Biochemist: What is the target, and where does the binder sit?

Structural biologist: It is a Conservatibacter flavescens protein containing a polymerase beta nucleotidyltransferase domain. Our nanobody is modelled against a site made of strands, neighbouring helices and loops, and the target's N-terminus.

Biochemist: The target sequence is: MMFGLTQRVIDKINTVFMAYPEVEKVIIYGSRAKGTFREGSDIDLAMIGEHLNENLRSRIYWQLDDLDTPYLFDLSLLSSITNEKLIADIKRDGQPFYIKNKENE

The starting nanobody, numbered sequentially along its chain, is: QVQLQESGGGLVQAGGSLRLSCAASAALDDNYLVGWYRQAPGKERAAAAAAITGGGSSAADSVKGRFTISRDNAKNTVYLQMNSLKPEDTAVYYCAALDLGPTLADYWGQGTQVTVSS

What holds them together?

Structural biologist: All structures here are computed, and changes in binding come from a prediction model's rating of each interface, not from measurement. Initially, the binder's CDR1 makes polar contacts with target Lys91, CDR2 lies by target Phe3 and Gly94, and CDR3 covers the area around target Lys25 and Ile27. Each round mutates the incumbent, the best design so far, and is judged against it.

Biochemist: Round one makes G55N and S58A in CDR2. What happens?

Structural biologist: Predicted affinity is higher, and both carry forward. Binder Gly55 grazes target Arg92, whereas Asn55 finds no lasting partner. Ala58 gives up the serine's hydrogen bond to the backbone of target Ala33 and loosens against target Phe3. Binder Asp61 gains packing with target Met1, but the contacts hardly explain the improvement.

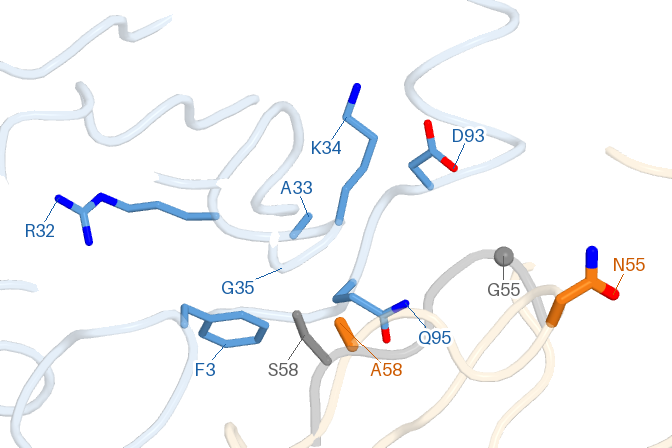
S58A and G55N near target Phe3, Ala33, Lys34 and Gln95, with old side chains gray, new ones orange and target residues blue. The close-ups each come from a single predicted structure, whose polar contacts are dashed; the description keeps to bonds found in a majority of the models.

Biochemist: And D99S, in CDR3?

Structural biologist: It is superior by the score and joins the incumbent. Either residue hydrogen-bonds to target Lys25 through its backbone. Shedding a carboxylate with no salt bridge may let the loop settle: binder Pro102 gains contact with target Gly49, and binder Asp30 with target Lys91, although binder Leu104 leaves target Glu24.

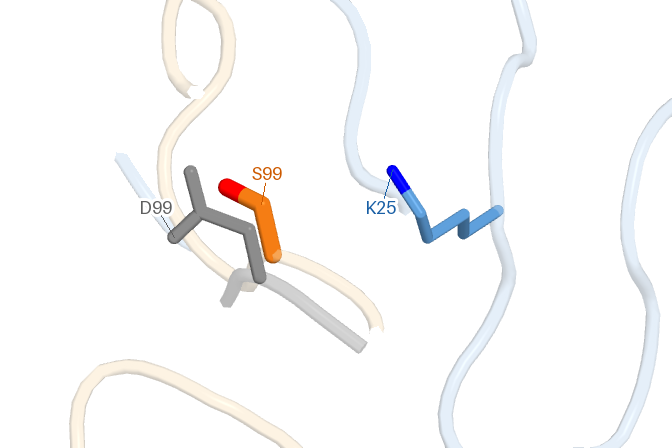
D99S beside target Lys25.

Biochemist: What about A50D in CDR2 with G101D in CDR3?

Structural biologist: Predicted affinity is higher, so both stay. The old residues only brush the target, Ala50 at its Gln95 and Pro96, Gly101 at its Ile48, and neither aspartate keeps a partner. The benefit may be indirect, since binder Ala48 now rests against target Tyr98 and Ile99, and binder Pro102 against target Ile48.

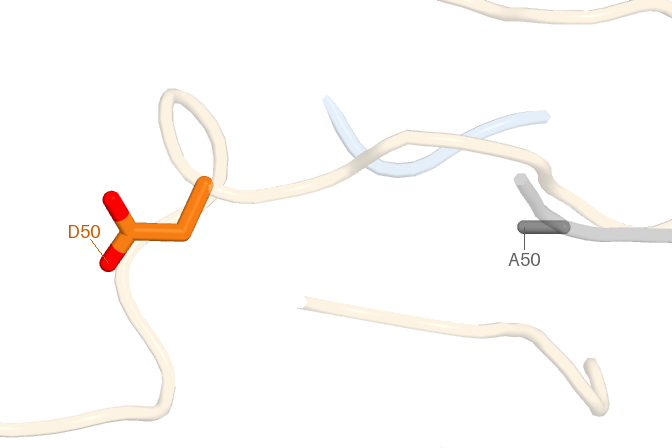
A50D, with the old binder laid onto the new pose and no target residue close enough to draw.

Biochemist: How do L98F and P102K fare in CDR3?

Structural biologist: They are far inferior by the score and are dropped. Binder Phe98 keeps the leucine's contacts with target Pro96 and Ile99 but loses target Lys25. Binder Lys102 stays by target Gly49 and Glu50 but loses the proline's contact with target Ile48. An awkward ring or a looser loop could be responsible.

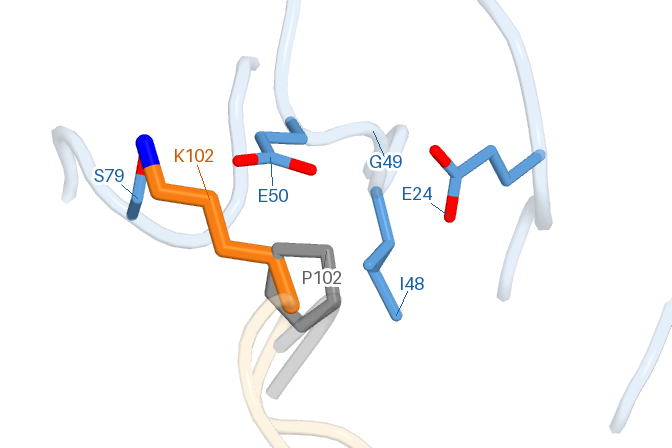
P102K near target Ile48, Gly49 and Glu50.

Biochemist: Suppose we pair G54E in CDR2 with P102E.

Structural biologist: Predicted affinity is about the same, and the incumbent stands. Binder Gly54 skims target Gln95, while Glu54 has no regular contact. Binder Glu102 also loses target Ile48, keeping Gly49 and Glu50, so that loss need not be costly.

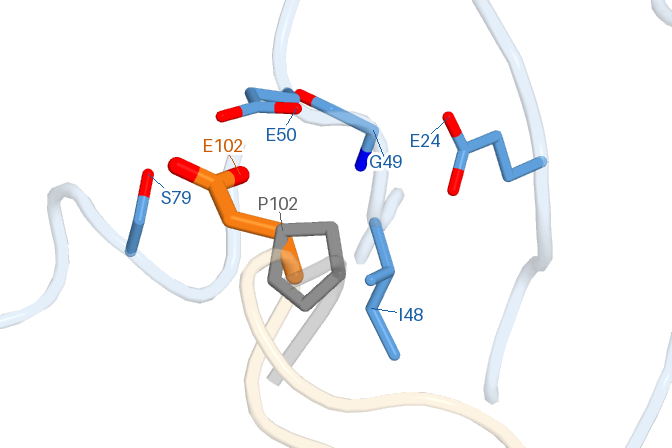
P102E near target Ile48, Gly49 and Glu50.

Biochemist: What does N55S do in CDR2?

Structural biologist: The score is essentially level, so asparagine stays. In the incumbent, binder Asn55 now hydrogen-bonds to the backbone of target Lys91, whereas the shorter serine just grazes target Ala33 and Lys34. A new backbone hydrogen bond between binder Ala58 and target Phe3 may compensate.

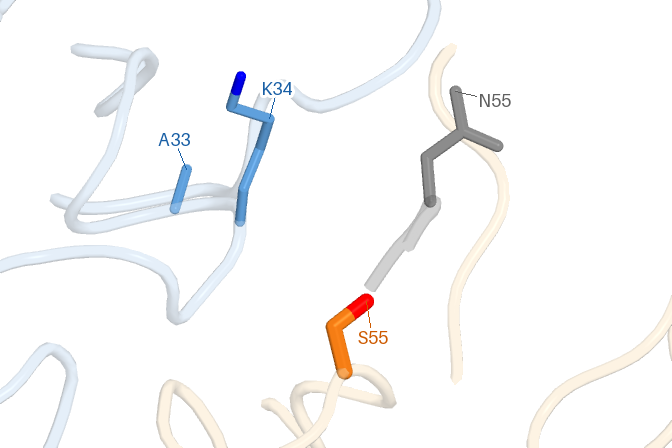
N55S near target Ala33 and Lys34, with the old binder laid onto the new pose.

Biochemist: Next come A51Y and S57I, both in CDR2.

Structural biologist: This pair is superior by the score and becomes the incumbent. Binder Ala51 scarcely reaches the target, but Tyr51 lies against its Met2, Gln95 and Pro96 and hydrogen-bonds to Gln95. A ring with a polar tip plausibly suits that mixed surface. Binder Ile57 stays peripheral, like the serine, while binder Asn55 settles against target Arg92, Asp93 and the Gly94 backbone. Tyrosine is the likelier contributor, though the pairing leaves that unproven.

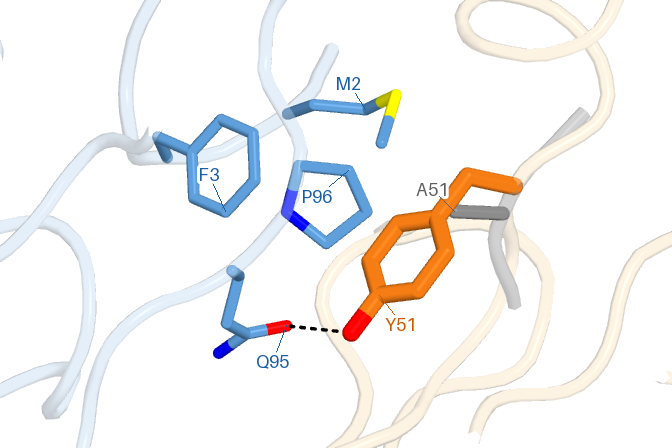
A51Y among target Met2, Phe3, Gln95 and Pro96.

Biochemist: What comes of A59W in CDR2 with L100Q in CDR3?

Structural biologist: Predicted affinity is much lower, and neither is kept. Binder Leu100 nestles among target Ile27, Ile48, Leu78 and Lys91, while glutamine retains only Ile48 and Leu78. Binder Trp59 loses the alanine's fit against target Phe3, and the framework lets go of target Tyr98 and Ile99. A polar amide in a greasy patch and an oversized ring are both suspects.

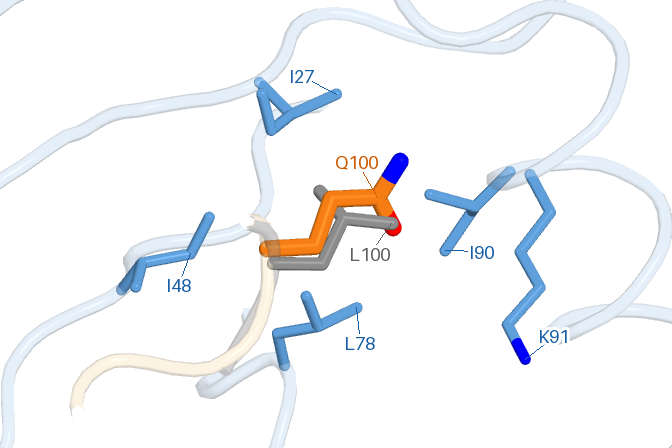
L100Q among target Ile27, Ile48, Leu78 and Lys91.

Biochemist: And P102R alone, in CDR3?

Structural biologist: It is inferior by the score, so proline remains. Binder Arg102 trades target Ile48 for target Ser79, and binder Asn55 loses its packing with target Arg92 and Asp93. Since the glutamate variant loses Ile48 without penalty, a long positive side chain may be the trouble, despite target Glu50 nearby.

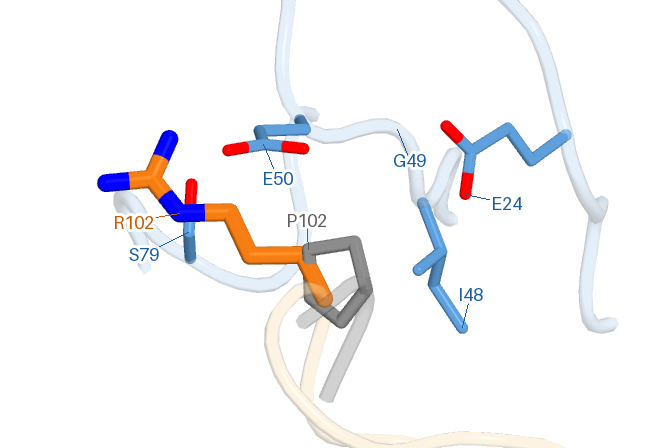
P102R near target Ile48, Gly49, Glu50 and Ser79.

Biochemist: How about G54T in CDR2?

Structural biologist: Predicted affinity is lower, and we keep glycine. Binder Thr54 lacks even the glycine's faint contact with target Gln95, and binder Ala47 and Ala48 lose their hold around target Tyr98 and Ile99. Glutamate is tolerated here in an earlier pair, so threonine's branching may be what disturbs the loop.

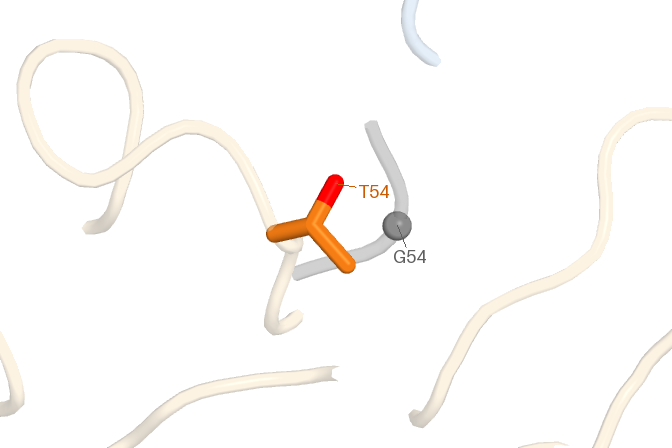
G54T, with the old binder laid onto the new pose and no target residue close enough to draw.

Biochemist: What is the effect of L98I in CDR3?

Structural biologist: The variant is inferior by the score and is set aside. Binder Ile98 still meets target Lys25 and Ile99 but misses Pro96, and binder Ala47 loses target Ile99. The isomers are similarly hydrophobic, so leucine's shape probably matters.

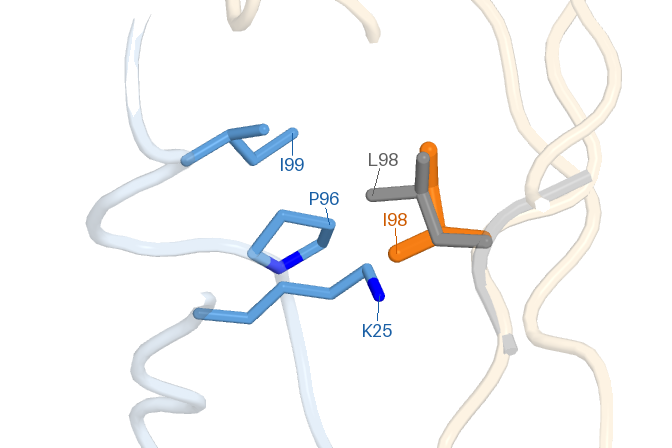
L98I beside target Lys25, Pro96 and Ile99.

Biochemist: And D106S, also in CDR3?

Structural biologist: Predicted affinity hardly moves, leaving the incumbent in place. Binder Asp106 forms a salt bridge with target Lys25, which serine only just reaches. The bridge seems to add little, perhaps because water competes for both charges.

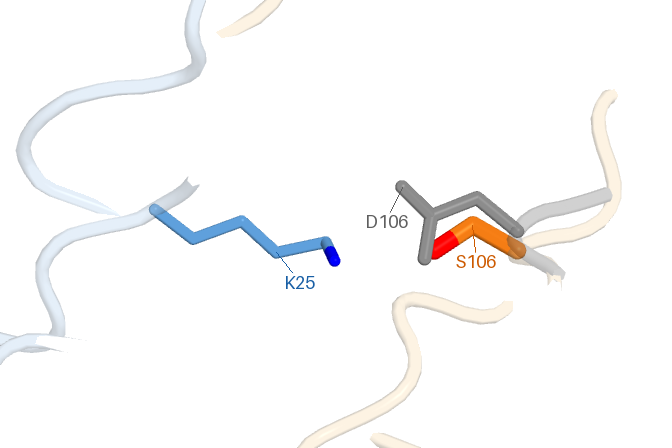
D106S beside target Lys25.

Biochemist: Take Y51A in CDR2 with T103D in CDR3.

Structural biologist: Predicted affinity is far lower, so both are discarded. Binder Ala51 forfeits the tyrosine's packing and hydrogen bond, merely brushing target Met2. Binder Thr103 rests against target Glu50, and aspartate puts a like charge there. Framework contacts with target Tyr98 and Ile99 also go. Lost packing and repulsion may both contribute.

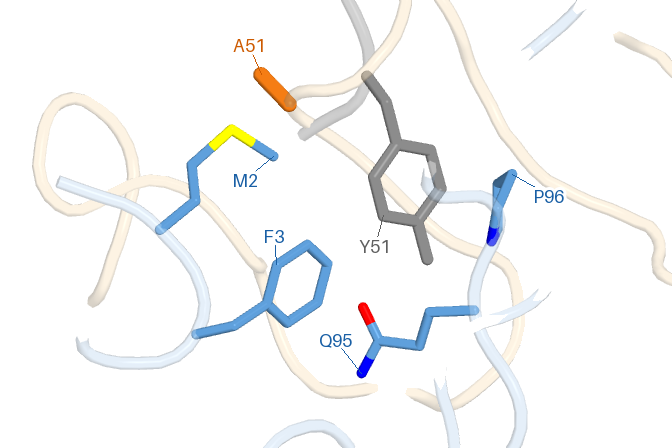
Y51A near target Met2, Phe3, Gln95 and Pro96.

Biochemist: What about L33V in CDR1 with Y51W in CDR2?

Structural biologist: They are inferior by the score and go no further. The shorter binder Val33 loses the leucine's contact with target Ile27. Binder Trp51 holds target Pro96 but loses Met2 and Gln95, hydrogen bond included. A larger ring does not reproduce tyrosine's contacts, though either mutation could cause the decline.

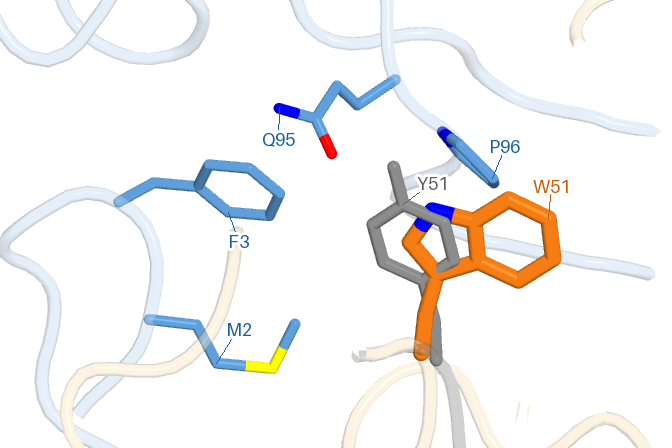
Y51W near target Met2, Phe3, Gln95 and Pro96.

Biochemist: How do T53S in CDR2 and S99G in CDR3 turn out?

Structural biologist: The score shows no real difference, and the incumbent holds. Neither threonine nor serine at binder position 53 keeps a target partner. Binder Gly99 preserves the backbone hydrogen bond to target Lys25, suggesting that serine's side chain is dispensable.

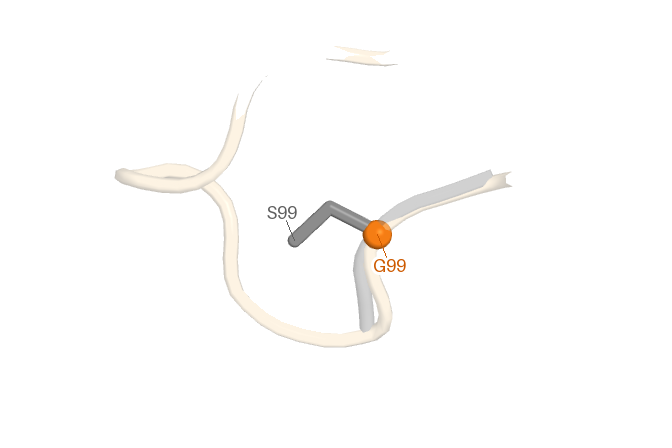
S99G, with no target residue close enough to draw.

Biochemist: And I57N in CDR2 with P102N in CDR3?

Structural biologist: Predicted affinity is practically unchanged, so neither is adopted. Binder Asn57, like isoleucine, only skims target Lys34 and Gln95. Binder Asn102 loses target Ile48 but hydrogen-bonds to the backbone of target Gly49, possibly an even exchange.

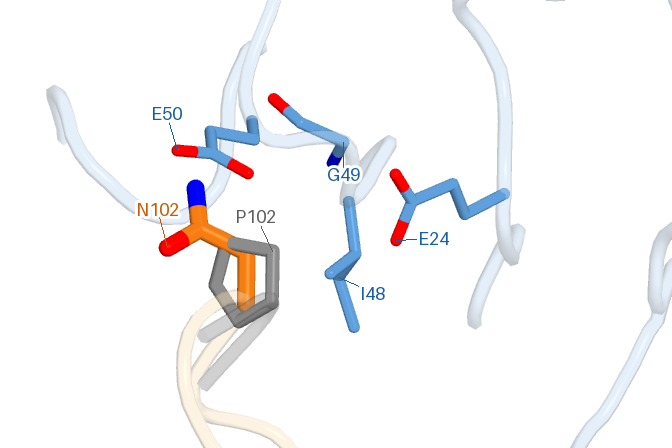
P102N near target Ile48, Gly49 and Glu50.

Biochemist: What happens with L33F in CDR1 and P102T in CDR3?

Structural biologist: The pair is greatly inferior by the score and is not retained. Binder Phe33 keeps the leucine's contact with target Ile27 and adds Lys91, Gly94, Gln95 and Pro96. Yet binder Tyr51 loses packing with target Gln95, and binder Asn55 with target Arg92, so the ring may crowd its neighbours. Binder Thr102 loses target Ile48 and could share the blame.

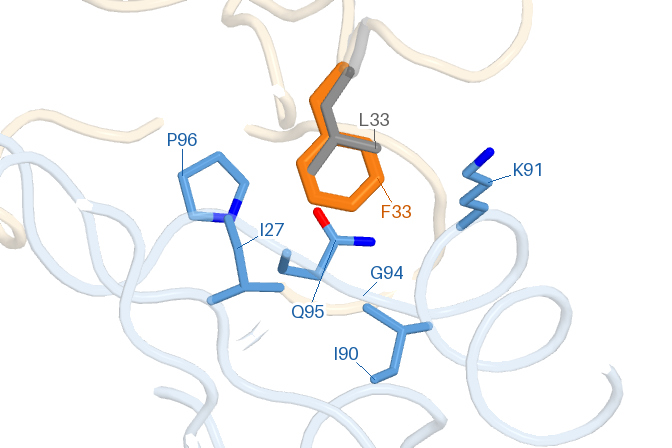
L33F among target Ile27, Lys91, Gly94, Gln95 and Pro96.

Biochemist: Which design is best overall?

Structural biologist: The round seven incumbent, carrying A50D, A51Y, G55N, S57I, S58A, D99S and G101D. Its predicted affinity is far higher than the starting design's, and its interface is modelled confidently.

Its sequence is: QVQLQESGGGLVQAGGSLRLSCAASAALDDNYLVGWYRQAPGKERAAAADYITGNGIAAADSVKGRFTISRDNAKNTVYLQMNSLKPEDTAVYYCAALSLDPTLADYWGQGTQVTVSS

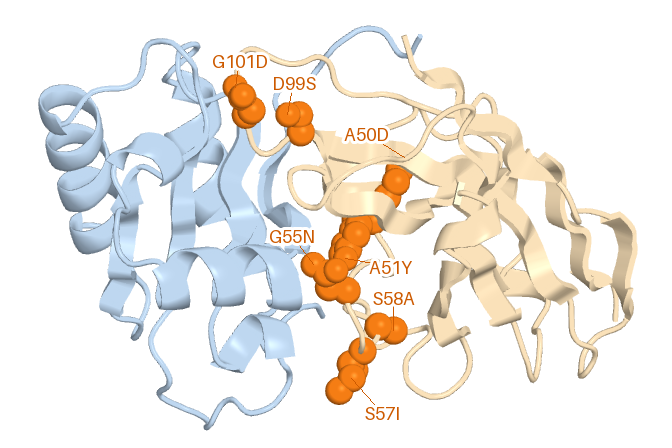
The final complex, with the target pale blue, the binder pale orange and side chains that differ from the start as orange spheres.

Biochemist: So what does this target want from a binder?

Structural biologist: The predictions favor well-fitted hydrophobic side chains: binder Leu98 across target Lys25, Pro96 and Ile99, binder Leu100 in the patch around target Ile27, Ile48 and Leu78, and binder Leu33 against target Ile27. They also favor binder Tyr51, packing and hydrogen-bonding at target Gln95. Only Leu98 is tested alone, so the others are less certain.

Binder Asp30 and Asn31 engage target Lys91, and framework Ala47 and Ala48 lie by target Tyr98 and Ile99, though none is mutated. Binder position 99 works through its backbone and suits a small neutral residue. Positions 53, 55, 57 and 106 appear more forgiving.

The predictions argue against Thr54, Ile98 and Arg102 in the binder. From paired mutations, they also caution against large rings at 33, 59 or 98, a polar residue at 100, and a negative charge at 103 beside target Glu50. Throughout, they favor a good fit over added bulk.